Biochemist: Which surface of the target, a DUF3793 family protein from Acidaminococcus, does this 66-residue minibinder cover?

Target: MTISLETELVRQCAPTLAGLKPASLFRYVFAPGQDPARALFAVTQALEPKGIRVQILSYHLASRGALFYGFRPWELHQILKEPANSSFLKRQGYTGSCEEILDAMALRLSRKGSFPHEIGLLLGYPLEDVKAYMAAPREKGVCSGCWKAYGNREQAACYFAKCRKCTQVYWRCYCAGTPLSRLAVA

Starting binder: MKYSKEALEALKEVKEKYKEKRDELTPEERKEVERLFAAIEEFMSEGGSENLVMAIIALIFFYLED

Structural biologist: Mainly a helical face bearing the target's A37, L40 and F41, and the neighbouring strand from R53 to Y59. The binder's second and third helices lie against them. All the structures and outcomes here are predicted, and none is measured.

Biochemist: What happens with L to R at position 52 and M to L at position 54?

Structural biologist: The binder's L52 packs against the target's L40, F41 and T44, while M54 only grazes its R53. This mutant ranks far worse than the start, with no reliable binding pose. Burying a charge in a greasy patch is a plausible cause, but the mutations aren't separated.

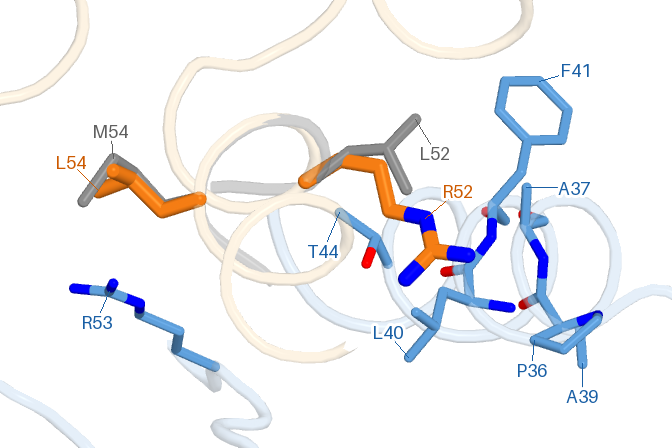
Mutations at 52 and 54 overlaid on the earlier pose near target L40, F41 and R53, with old side chains gray, new ones orange and target residues blue. The close-ups each come from a single predicted structure, whose polar contacts are dashed; the discussion ignores those that don't recur across predictions.

Biochemist: And E to M at position 32?

Structural biologist: E32 forms a salt bridge with the target's R64. The mutation is predicted to be very harmful, leaving the binder's placement uncertain. Methionine cannot pair with arginine's charge, which probably explains it.

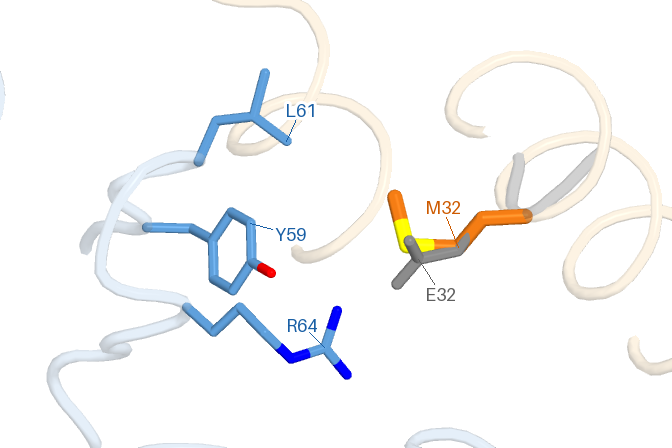
E to M at position 32, overlaid on the earlier pose near target R64.

Biochemist: What about E to L at position 32 with Y to W at position 63?

Structural biologist: E32 has that bridge, and Y63 rests on the target's Y59 and L61. The mutant ranks much lower, and no convincing complex emerges. Losing the charge may suffice, though tryptophan could contribute.

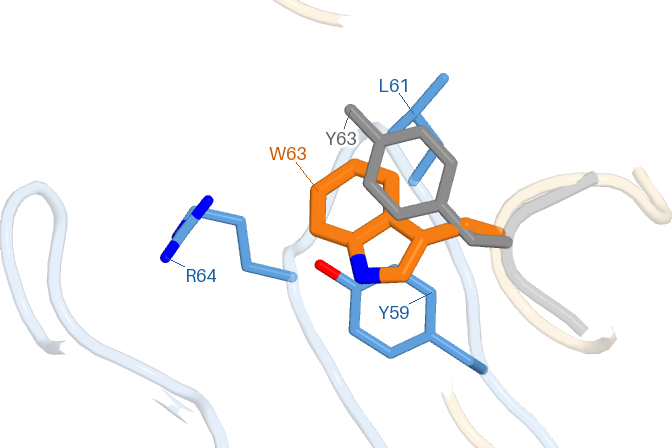
Y to W at position 63, overlaid on the earlier pose near target Y59, L61 and R64.

Biochemist: Suppose it's E to I at position 32 and L to M at position 36?

Structural biologist: Alongside the bridging E32, L36 brushes the target's P36 and A37. The modelled interface deteriorates sharply, without a dependable pose. All three hydrophobic replacements at 32 remove the acid, suggesting a shared cause, although only methionine appears alone.

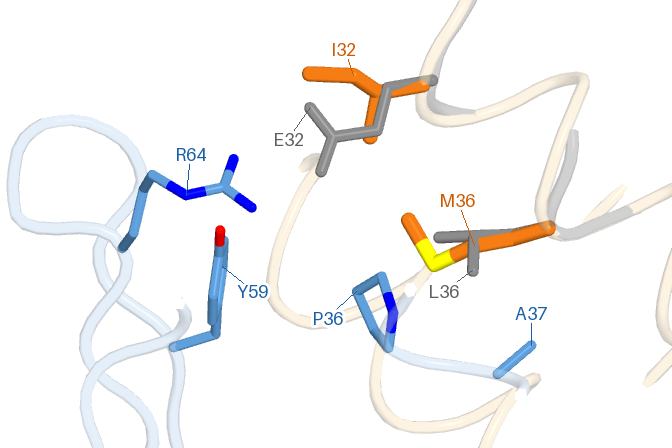
Mutations at 32 and 36, overlaid on the earlier pose near target P36, A37 and R64.

Biochemist: How about L to F at position 52 and D to S at position 66?

Structural biologist: L52 sits on the target's L40, F41 and T44. D66 touches its H60 and L61, hydrogen bonding to the latter's backbone. The pair ranks far worse, with the docking unresolved. A ring may be too bulky at 52, or the aspartate may be missed.

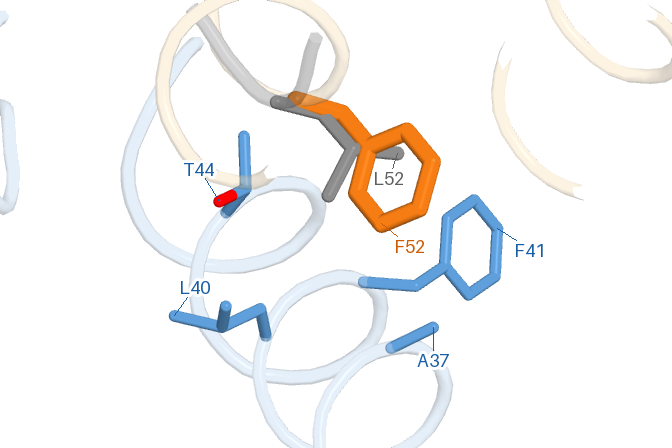
L to F at position 52, beside target L40, F41 and T44.

Biochemist: What does F to S at position 62 do?

Structural biologist: F62 spreads across target residues I56 through Y59, plus A106 and S110. Serine is predicted to be highly harmful, and no pose is trustworthy. A small polar group presumably cannot replace so much packing.

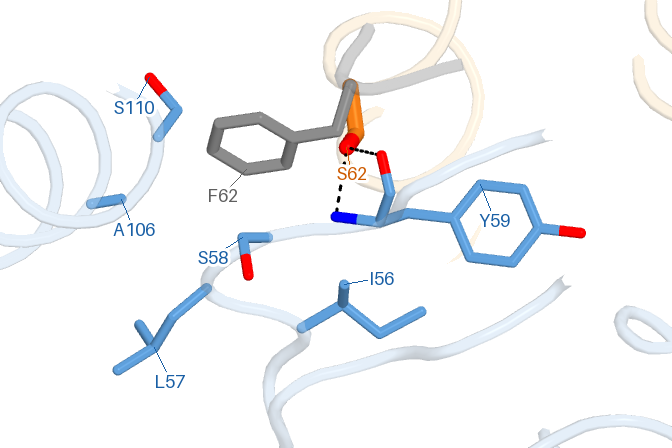
F to S at position 62, beside target I56 through Y59, A106 and S110.

Biochemist: And G to E at position 48?

Structural biologist: This loop glycine has no consistent contact with the target. The mutant ranks better and becomes the current lead. The new glutamate packs against the target's F41, and the binder's F43 gains contact with its A37. The side chain's methylenes probably help cover the aromatic ring; no salt bridge appears.

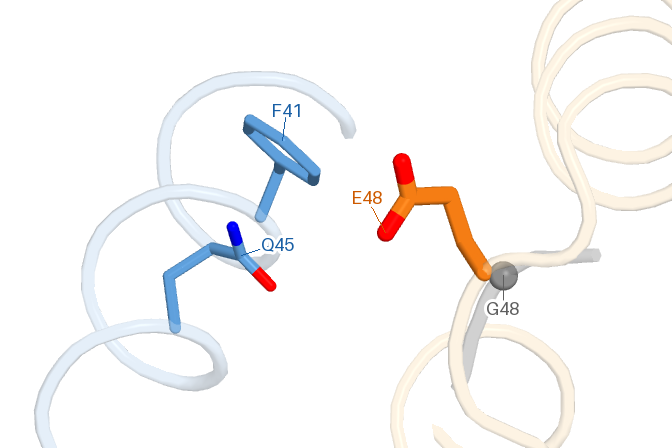
G to E at position 48, beside target F41 and Q45.

Biochemist: From that lead, what about I to P at position 56?

Structural biologist: The binder's I56 lies against the target's A37. Proline ranks far lower, with no credible pose. Lacking a backbone NH, it likely disrupts the third helix, which carries much of the interface.

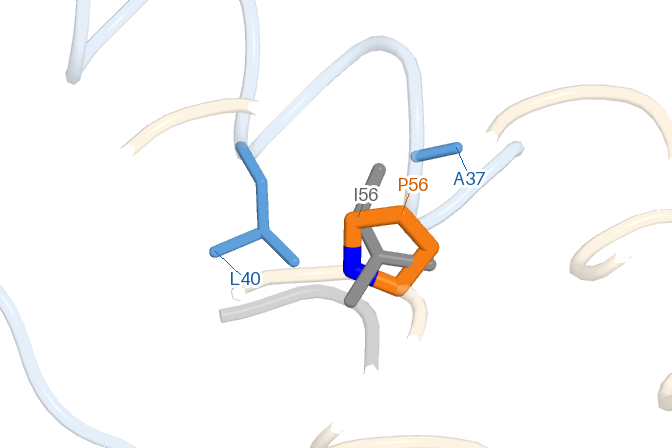
I to P at position 56, overlaid on the earlier pose near target A37 and L40.

Biochemist: And A to V at position 39?

Structural biologist: The alanine just skims the target's A37. The modelled interface deteriorates badly. Valine hardly touches A37 either, but the binder's E32 loses its salt bridge and F43 loses A37. Perhaps the branched side chain shifts the second helix.

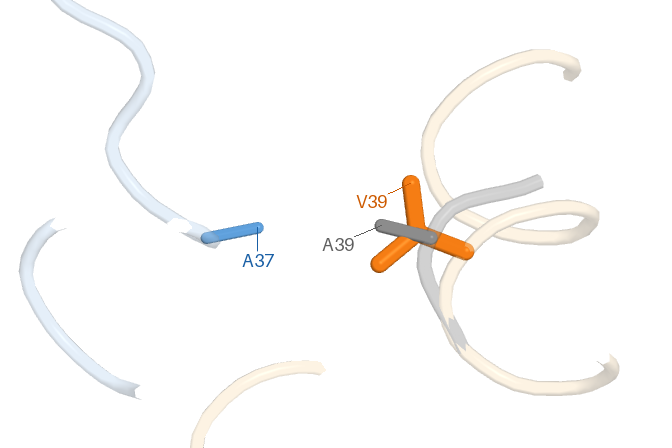
A to V at position 39, beside target A37.

Biochemist: How does N to Y at position 51 fare?

Structural biologist: N51 leans on the target's R53. This mutant ranks much worse than the current lead. Tyrosine keeps that packing and adds a hydrogen bond to R53, so the contacts don't explain the result.

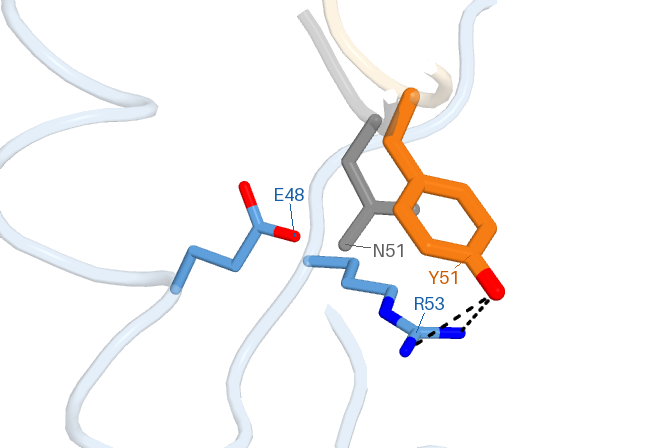
N to Y at position 51, beside target E48 and R53.

Biochemist: What about M to K at position 54 with A to I at position 58?

Structural biologist: M54 scarcely reaches the target's R53, and A58 scarcely reaches its I56. The modelled interface improves, and both mutations join the current lead. K54 forms a salt bridge with the target's E99, and I58 packs against its Q55. The binder's A55, F62 and D66 lose packing with L40, A106 and H60, respectively. The gains apparently outweigh this, though neither mutation can be credited alone.

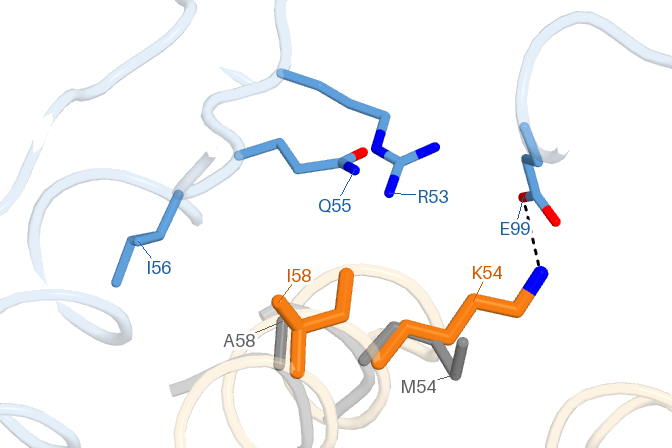
M to K at position 54 and A to I at position 58, beside target R53, Q55, I56 and E99.

Biochemist: And L to E at position 36 with L to M at position 59?

Structural biologist: L36 makes glancing contact with the target's A37, while L59 nestles among its P36, I56 and Y59. Together the mutations are predicted to be very harmful, and the binder has no settled placement. Either a charge near nonpolar surface or a poorer fit at 59 could be responsible.

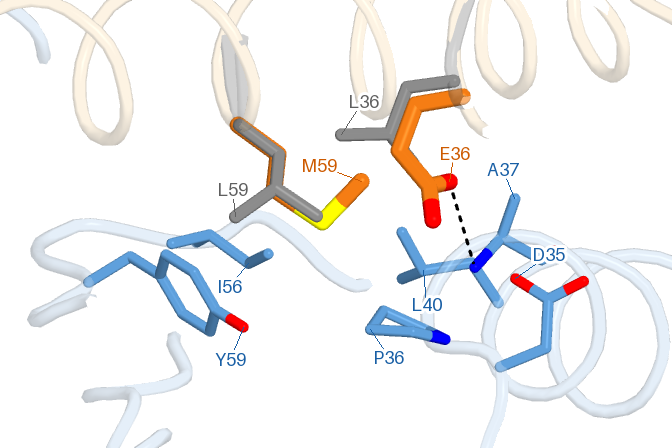
Mutations at 36 and 59, overlaid on the earlier pose near target P36, A37, I56 and Y59.

Biochemist: What about A to Q at position 55?

Structural biologist: In the current lead, this alanine only brushes the target's L40. Glutamine ranks higher and is carried forward. It packs against and hydrogen bonds to the target's Q55, and also bonds to the target's I56 backbone. The binder's I58 shifts its packing from target Q55 to I56. An amide likely suits the strand's exposed polar groups.

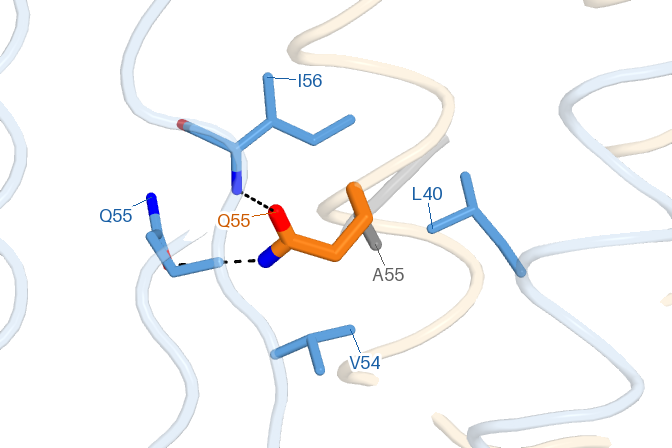
A to Q at position 55, beside target L40, V54, Q55 and I56.

Biochemist: And S to L at position 49 with Q to Y at position 55?

Structural biologist: S49 hydrogen bonds to the target's E48, and the glutamine makes those strand contacts. The mutant ranks far lower. Leucine packs against the target's T44 and E48, while tyrosine packs on its V54 and bonds to that backbone. The binder's N51 gains packing and a hydrogen bond with target E48, but I58 loses target I56. The original hydrogen bonds may fit better, though the blame can't be divided.

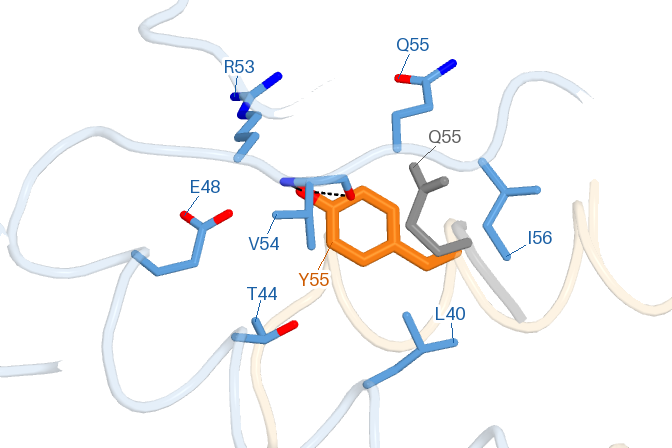
Q to Y at position 55, beside target V54, Q55 and I56.

Biochemist: What does Y to W at position 63 do alone?

Structural biologist: Y63 rests against the target's Y59 and L61. Tryptophan ranks worse, so tyrosine stays. The larger ring keeps both partners, and the binder's D66 gains a hydrogen bond to the target's L61 backbone, so the contacts offer no clear reason.

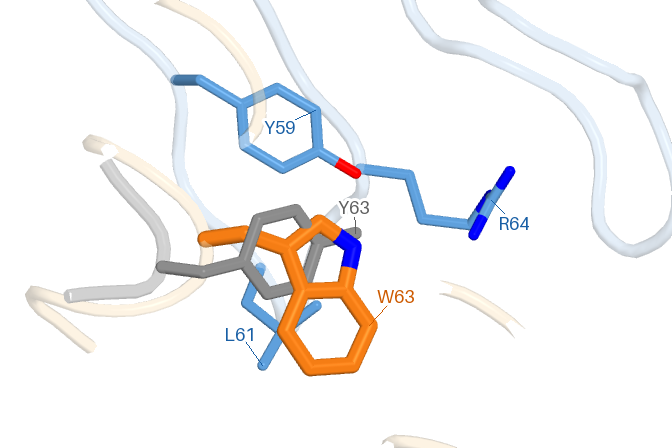
Y to W at position 63, beside target Y59, L61 and R64.

Biochemist: Which design comes out best overall?

Structural biologist: The one with G to E at position 48, M to K at position 54, A to Q at position 55 and A to I at position 58. It ranks far better than the start, with a confidently predicted interface.

Final binder: MKYSKEALEALKEVKEKYKEKRDELTPEERKEVERLFAAIEEFMSEGESENLVKQIIILIFFYLED

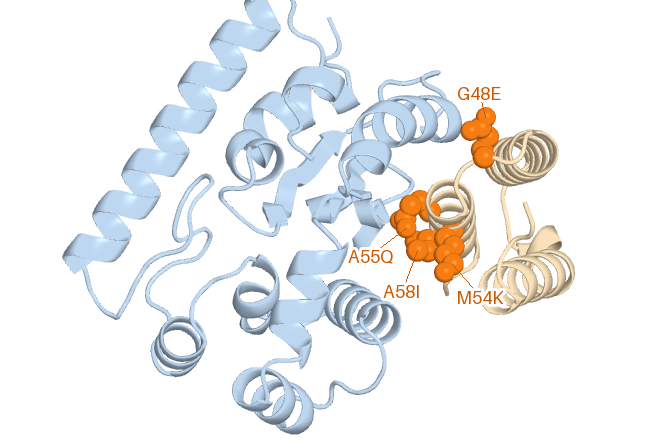
The final complex, with the target pale blue, the binder pale orange and the changed side chains as orange spheres.

Biochemist: So what does this target want from a binder?

Structural biologist: The predictions favor a hydrophobic core. The binder's F43, L52 and I56 cover the target's helical face, while L59, F62 and Y63 gather around its Y59. Around that core, they favor an acid at 32 for the target's R64, glutamate at 48 against its F41, and glutamine at 55 bonding to its strand. Lysine at 54, reaching the target's E99, and isoleucine at 58 are supported as a pair.

They disfavor a hydrophobic residue at 32, serine at 62 and proline within the third helix. Extra bulk also fares poorly with valine at 39, tyrosine at 51 and tryptophan at 63, even where a hydrogen bond is gained.